Mutational analysis of a minibinder against a Maribacter dokdonensis protein

The target was the T9SS type A sorting domain-containing protein of Maribacter dokdonensis, or possibly one domain of it.

Target sequence: MVVYPNPAVDDTSVSFDLPTTVGAIQIFDVTGRLVQTIKGGPIDDRGLPISVRDMPEGVYFVKTTDTAGVEFQQKMLIQRQ

Starting binder sequence: SNFIGFNEDFTPKEYFLMLKQLERFYLDKVPGNGEISKKITSKMEKFKTKIENGEASLESFQKLHEELIDLVEQQ

Computed backbone of the complex, before any changes:
Amino acid sequence: MVVYPNPAVDDTSVSFDLPTTVGAIQIFDVTGRLVQTIKGGPIDDRGLPISVRDMPEGVYFVKTTDTAGVEFQQKMLIQRQ
Amino acid sequence: SNFIGFNEDFTPKEYFLMLKQLERFYLDKVPGNGEISKKITSKMEKFKTKIENGEASLESFQKLHEELIDLVEQQ
Repeated sequence: MVVYPNPAVDDTSVSFDLPTTVGAIQIFDVTGRLVQTIKGGPIDDRGLPISVRDMPEGVYFVKTTDTAGVEFQQKMLIQRQ
Repeated sequence: SNFIGFNEDFTPKEYFLMLKQLERFYLDKVPGNGEISKKITSKMEKFKTKIENGEASLESFQKLHEELIDLVEQQ
């Protein structure tokens, strides 16, 4: 699972090298709060776009699980001038 | 502690971002210019010094978070 661009400004995407079907994609902040949930589905190397315009600058954690129960997580930075 | 599921350390830039997130979150929970808000700001400045000296760690960040929870719960 790749989150790009990272750091993000207003938009980023979640992609997989191989086509992967995932459940909900959840974004957590450093306090452990769920700040965004994105509907999952089949995702390939084109990626699923994510808007982060409403999220303040900081460090976030993107989590999801595929249909086989494999967990994915990535650190995501939001950094604006 | 392990709610975020990562065992990696963070860079100084990442710790600065995390610290600002934590400060913003807890200052919103208390009256401005009060005793508690001053204590929060003081703890932020102390941790900023740890980052600058290369002394920040995930353990020390988690301890700071626990201290902030305790401080806000006294209100």

All structures and changes in binding described here were predicted by computation, and none was confirmed by measurement.

1. The binder mutations E14→A, Q21→N and R24→D, all in helix 1, gave a large predicted loss against the starting design, the first baseline. E14 had formed a salt bridge with target K75, while Q21 and R24 had hydrogen-bonded to the backbone of target V59 and E57, respectively. Shorter side chains probably could not keep these links, but the mutant could not be placed reliably on the target, so its contacts were unknown.

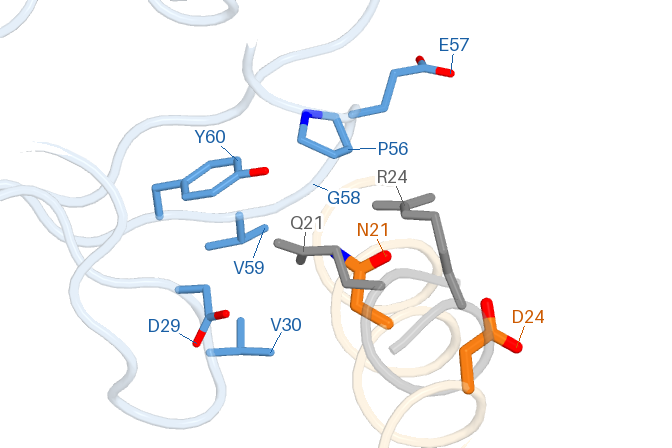
Q21→N and R24→D near target E57, G58 and V59, with old side chains in gray, new ones in orange and target residues in blue. Each close-up shows one of several predicted models, with close polar atoms joined by dashes; the text counts only contacts that most of the models share.

2. I4→F and E8→F, in the binder's N-terminal loop, were predicted to be beneficial. I4 had only grazed target F61, whereas F4 lay against target T31 and G32. F8 gave up a salt bridge with target K75 but covered target F61, Q73, Q74 and K75, and binder D9 gained a backbone hydrogen bond to K75. Broad aromatic contact with these strands apparently outweighed the lost charge pair. Both mutations entered the baseline.

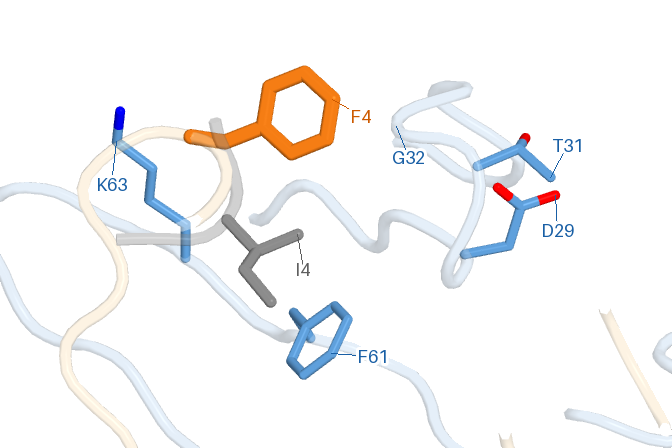
I4→F beside target T31, G32 and F61.

3. The mutant carrying N7→Q and P31→S in loops and M44→L in helix 2 scored above the baseline. Q7, like N7, only brushed target Q73, and binder positions 31 and 44 made no lasting contact with the target before or after. Binder F6 even lost its contact with Q73, so the contacts did not explain the gain. All three mutations were carried forward.

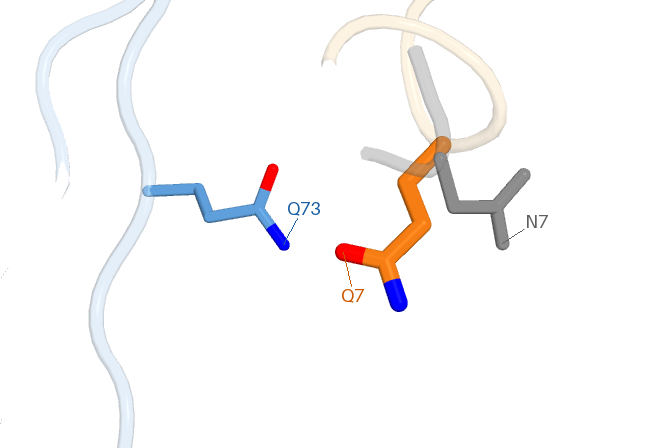
N7→Q beside target Q73.

4. A predicted loss followed E14→Q with F61→M, the latter in the binder's helix 3. Q14 still touched target L77, but its link to target K75 became a hydrogen bond without charge pairing. M61 lacked the phenylalanine's contact with target V30, and binder L17 left target L77 and Q79. Either mutation could have been responsible, and neither was kept.

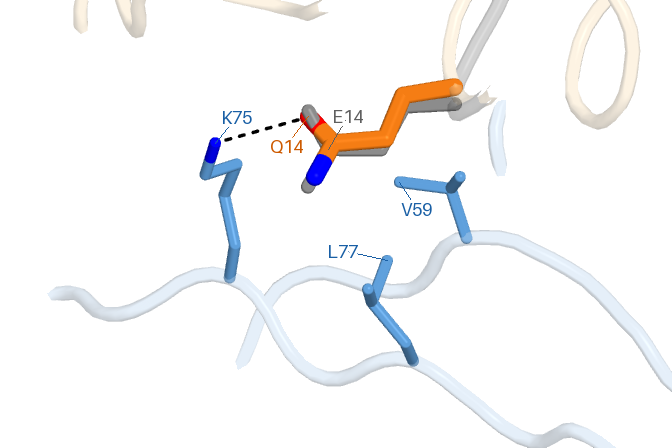
E14→Q near target V59, K75 and L77.

5. With F4→L and H65→N, the binder was predicted to bind worse. In the current baseline, F4 rested against target F28 and F61, and the smaller leucine held neither contact. N65, in helix 3, still touched target T31 and added a hydrogen bond to its backbone. The missing ring was a plausible cause, although it was not tested alone. The baseline stood.

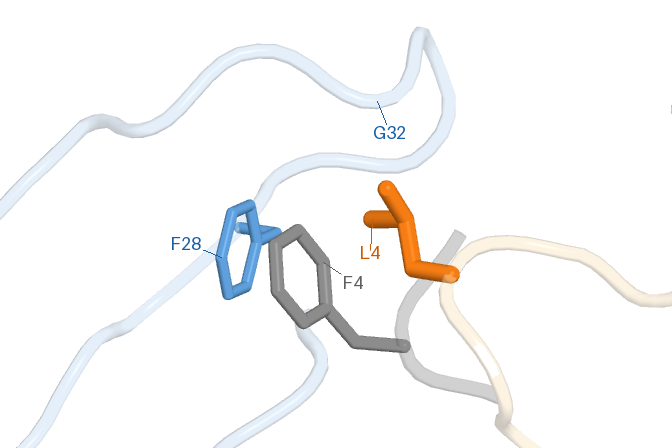
F4→L near target F28 and G32, with the old binder laid onto the new pose.

6. The combination F4→V, E14→Q and M18→F scored far below the baseline and was discarded. No dependable model of the complex emerged. Besides removing the ring at position 4 and the charge at 14, it replaced a flexible methionine in helix 1 that had fitted against target V30 and V59. A rigid ring may have been hard to accommodate there.

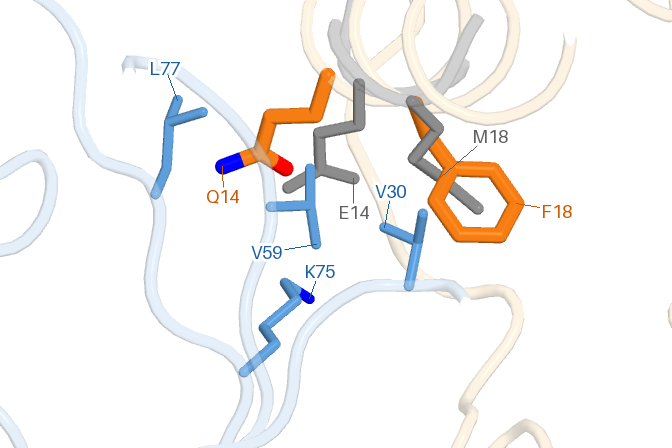
E14→Q and M18→F near target V30, V59, K75 and L77.

7. G5→W, Q21→V and Y26→L produced a large predicted loss. W5, in the N-terminal loop, reached target V30 and F61, while L26 lost the tyrosine's faint contact with target T31. V21 kept target V30 but lost G58 and V59, including the backbone hydrogen bond, which a valine side chain cannot make. That loss may have outweighed the tryptophan's added contact. None was retained.

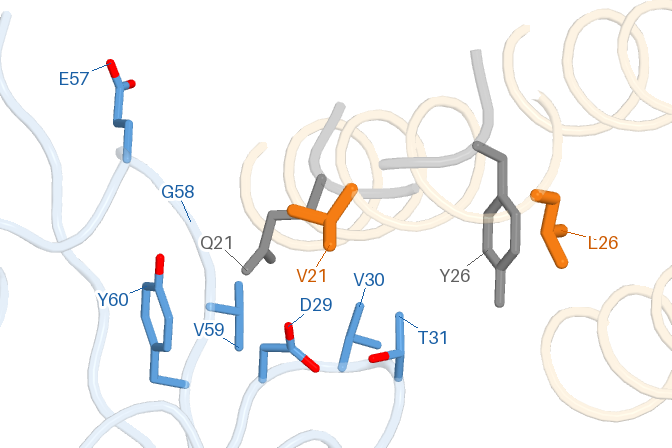
Q21→V and Y26→L near target V30, T31, G58 and V59.

8. Together, F10→V, F25→K and H65→N were predicted to be deleterious. The loop residue F10 had lain against target F61 and K75, but valine only skimmed K75. K25, in helix 1, gained a salt bridge with target D29 and a hydrogen bond to T31, at the price of approaching the positively charged R33. N65 still touched target T31. The new polar links apparently could not offset the lost aromatic contact and the repulsion, and the baseline was unchanged.

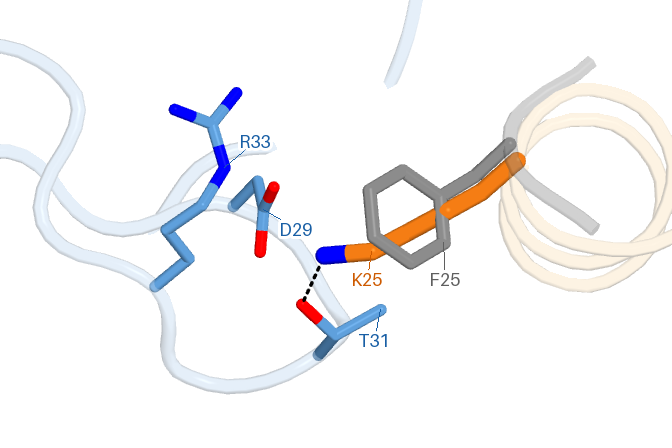
F25→K among target D29, T31 and R33.

9. The binder was predicted to bind far worse with F10→L, L22→F and F61→W. L10 kept target F61 but lost K75. F22, in helix 1, pressed against target V30 and T31, and W61 hydrogen-bonded to the backbone of V30. Elsewhere, binder F4, E14 and L17 lost target F61, L77 and Q79, respectively. Extra bulk around V30 may have disturbed the wider fit. The mutant was set aside.

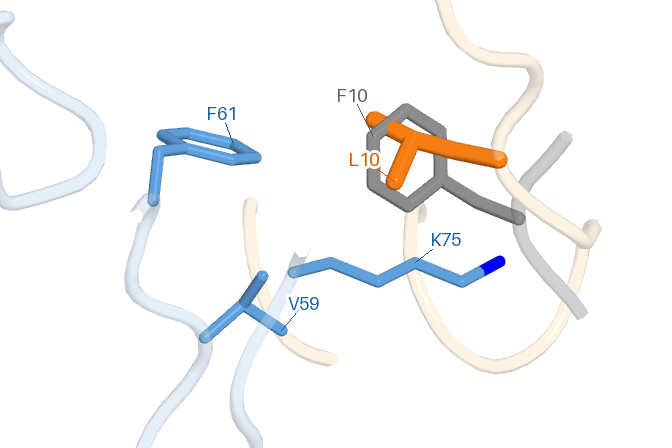
F10→L near target V59, F61 and K75.

10. F4→Y, Q7→K and M18→F also scored far below the baseline, which was retained. The binding arrangement was too uncertain to interpret. Mutant 6 had likewise contained M18→F and lacked a reliable placement, casting suspicion on that mutation, but both mutants also replaced F4.

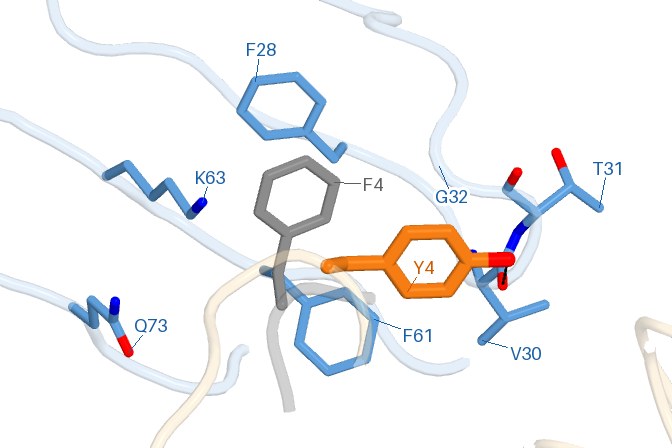
F4→Y near target F28, F61 and Q73.

11. G5→F, F25→A and K29→E gave a predicted gain. Glycine had scarcely met target F61, whereas F5 lay against both V30 and F61. A25 gave up most of the old ring's contact with target T31 and R33, and binder Y26 settled against T31. Position 29, in helix 1, made no persistent contact as either residue. The added nonpolar contact probably helped, although W5 had reached the same partners in mutant 7, where the Q21 hydrogen bond was missing. All three mutations joined the baseline.

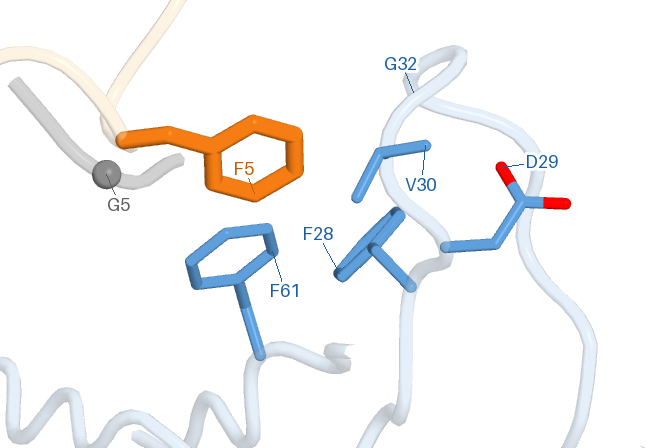
G5→F near target F28, V30 and F61.

12. Two conservative mutations, F8→Y and E14→D, were predicted to be deleterious and were not adopted. Y8 kept most of the phenylalanine's contacts but lost target Q73. D14 preserved the salt bridge with target K75 yet no longer reached V59 or L77. This suggested that glutamate's length mattered as well as its charge.

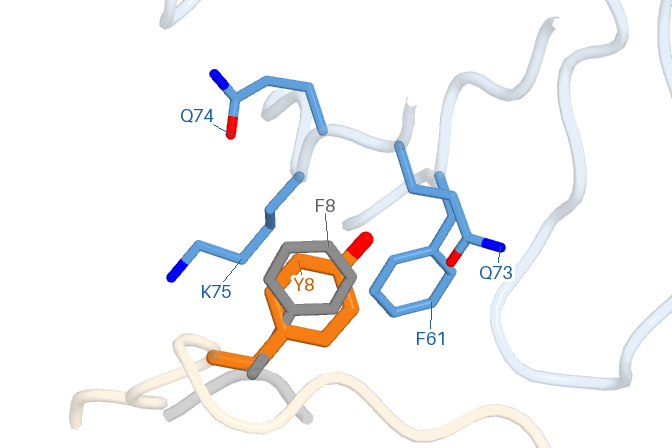
F8→Y beside target F61, Q73, Q74 and K75.

13. A large predicted loss accompanied E14→P, Y26→F and H65→Y. Proline could not form the salt bridge with target K75 and may have distorted helix 1, while the other mutations altered two neighbours of target T31. Without a trustworthy model of the complex, these explanations remained conjecture. The baseline was kept.

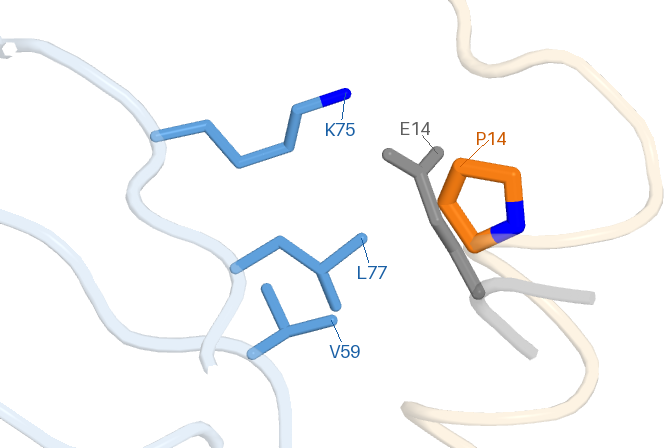
E14→P near target V59, K75 and L77.

14. The mutant with K13→H, A25→T and H65→S scored below the baseline and was dropped. In helix 1, H13 gained a hydrogen bond to target Q79 and T25 made firmer contact with target T31. However, the small S65 no longer touched T31, and binder E14 lost target V59. The new contacts at the margins seemed insufficient to compensate.

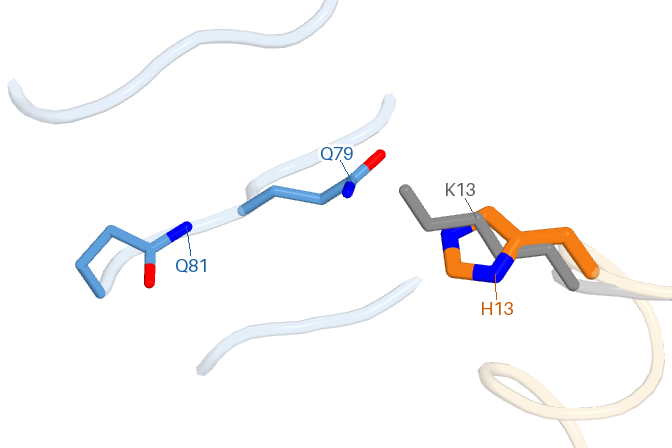
K13→H near target Q79 and Q81.

15. D9→W, F10→D and E14→T were predicted to be strongly deleterious. All three original residues had engaged target K75. W9 still touched it but lacked the backbone hydrogen bond, D10 lost target V59, F61 and K75, and T14 only grazed V59. The binder shifted, and its F8 left target F61, Q73 and Q74. A carboxylate was probably a poor substitute for a ring on this largely nonpolar patch. None was carried forward.

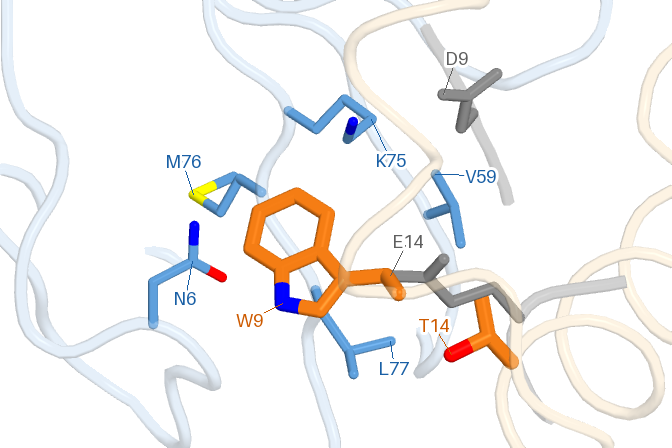
E14→T and D9→W near target V59, K75 and L77.

16. With F4→Q, Q21→F and F61→M, the binder was predicted to bind far worse. Q4 lost target F28, F61 and Q73, and M61 lost target V30. F21 touched target D29 and V30 but could not hydrogen-bond to the backbone of V59. A new salt bridge between binder K20 and target E57 apparently did not make up for these losses, and the baseline stood.

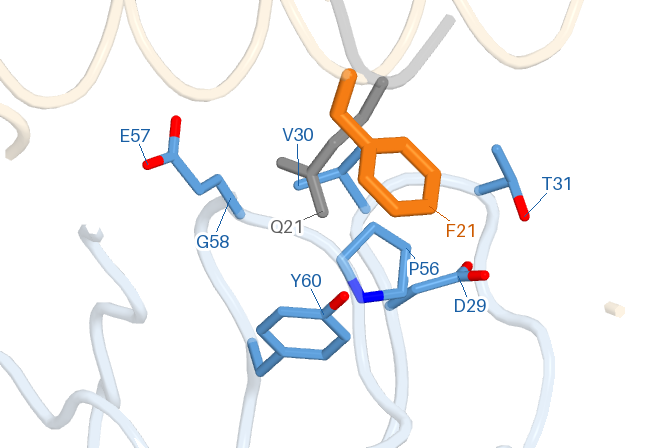
Q21→F near target D29, V30, E57 and G58.

17. F4→H, Q21→S and A25→V brought a predicted loss and were discarded. H4 made only glancing contact with target Q73, as did V25 with target T31 and R33. Serine, although polar, lost the hydrogen bond to target V59, which suggested that position 21 needed glutamine's reach as well as a donor group.

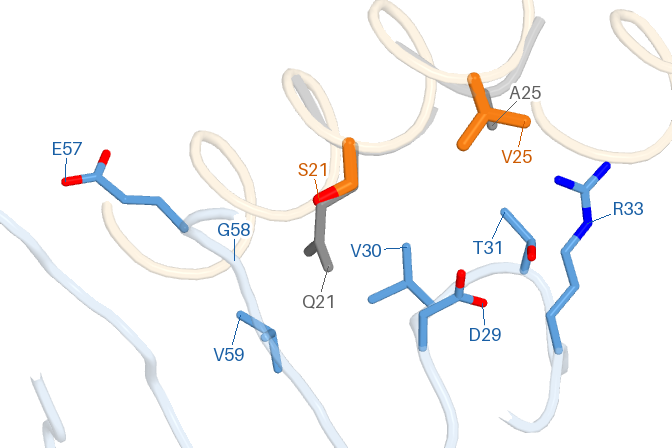
Q21→S and A25→V near target V30, T31, R33 and V59.

18. The mutations F4→Y, E14→Q and F61→Y scored far below the baseline, which again remained. Y4 lost target F28 and F61, and Y61 only brushed target V30, so the added hydroxyls may have suited these nonpolar sites poorly. Q14 kept target V59 and L77 but exchanged the salt bridge with K75 for a hydrogen bond, pointing to a role for the charge.

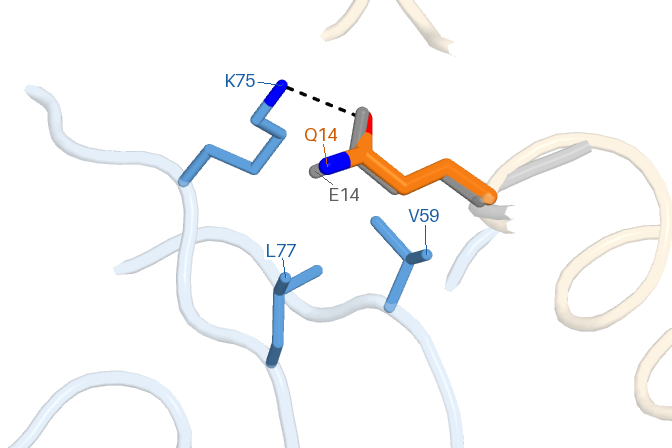
E14→Q beside target V59, K75 and L77.

19. F4→M, F5→E and L17→F were predicted to be roughly neutral. M4 touched only target V30, and E5 made no sustained contact. In helix 1, however, F17 spread across target E57, G58, L77 and Q79, where leucine had held only Q79. This broader contact may have balanced the loss of both loop rings, which were therefore not indispensable. The baseline was left unchanged.

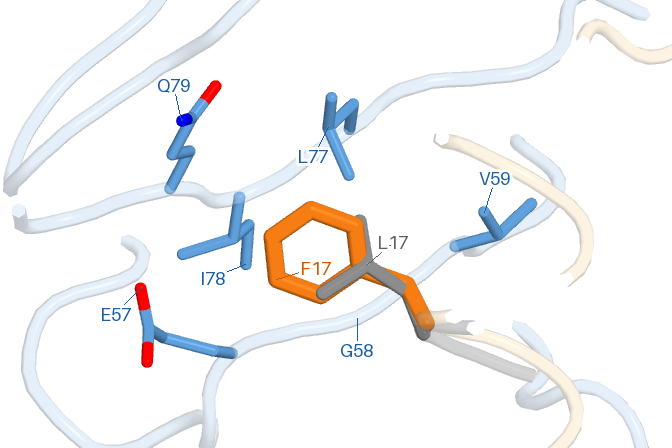
L17→F near target E57, G58, L77 and Q79.

The best design was mutant 11, which carried I4→F, G5→F, N7→Q, E8→F, F25→A, K29→E, P31→S and M44→L. It was predicted to bind far better than the starting design, and its interface was modelled with confidence.

Final binder sequence: SNFFFFQFDFTPKEYFLMLKQLERAYLDEVSGNGEISKKITSKLEKFKTKIENGEASLESFQKLHEELIDLVEQQ

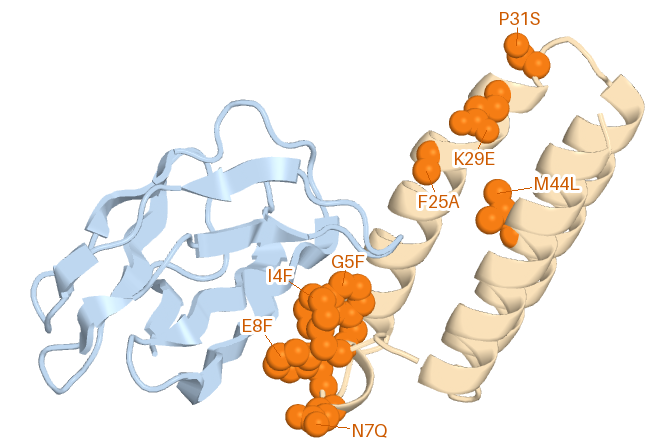
The final complex, with the target in pale blue, the binder in pale orange and the side chains that differ from the start as orange spheres.

Because every mutant combined several mutations, preferences at single positions remained inferences. The predictions favored phenylalanines at binder positions 4, 5, 8 and 10, surrounding target F61 and extending to F28, V30, V59 and Q73 to K75. In helix 1, they favored glutamate at 14, with the charge to pair with target K75 and the length to reach V59 and L77. They also favored flexible methionine at 18 against target V30 and V59, and glutamine at 21 to hydrogen-bond to the V59 backbone. Binder D9 and R24 added hydrogen bonds to target K75 and E57, binder F61 covered target V30, and binder Y26 and H65 flanked target T31. A ring at 17 was promising but was never tested alone.

The predictions argued against shortening or neutralizing binder E14, replacing Q21, shrinking or charging F10, adding bulk at 18 or 61, and putting hydroxyls on the loop rings. New polar links at the margins did not rescue mutants that gave up the central aromatic contacts, the salt bridge at 14 or the hydrogen bond at 21.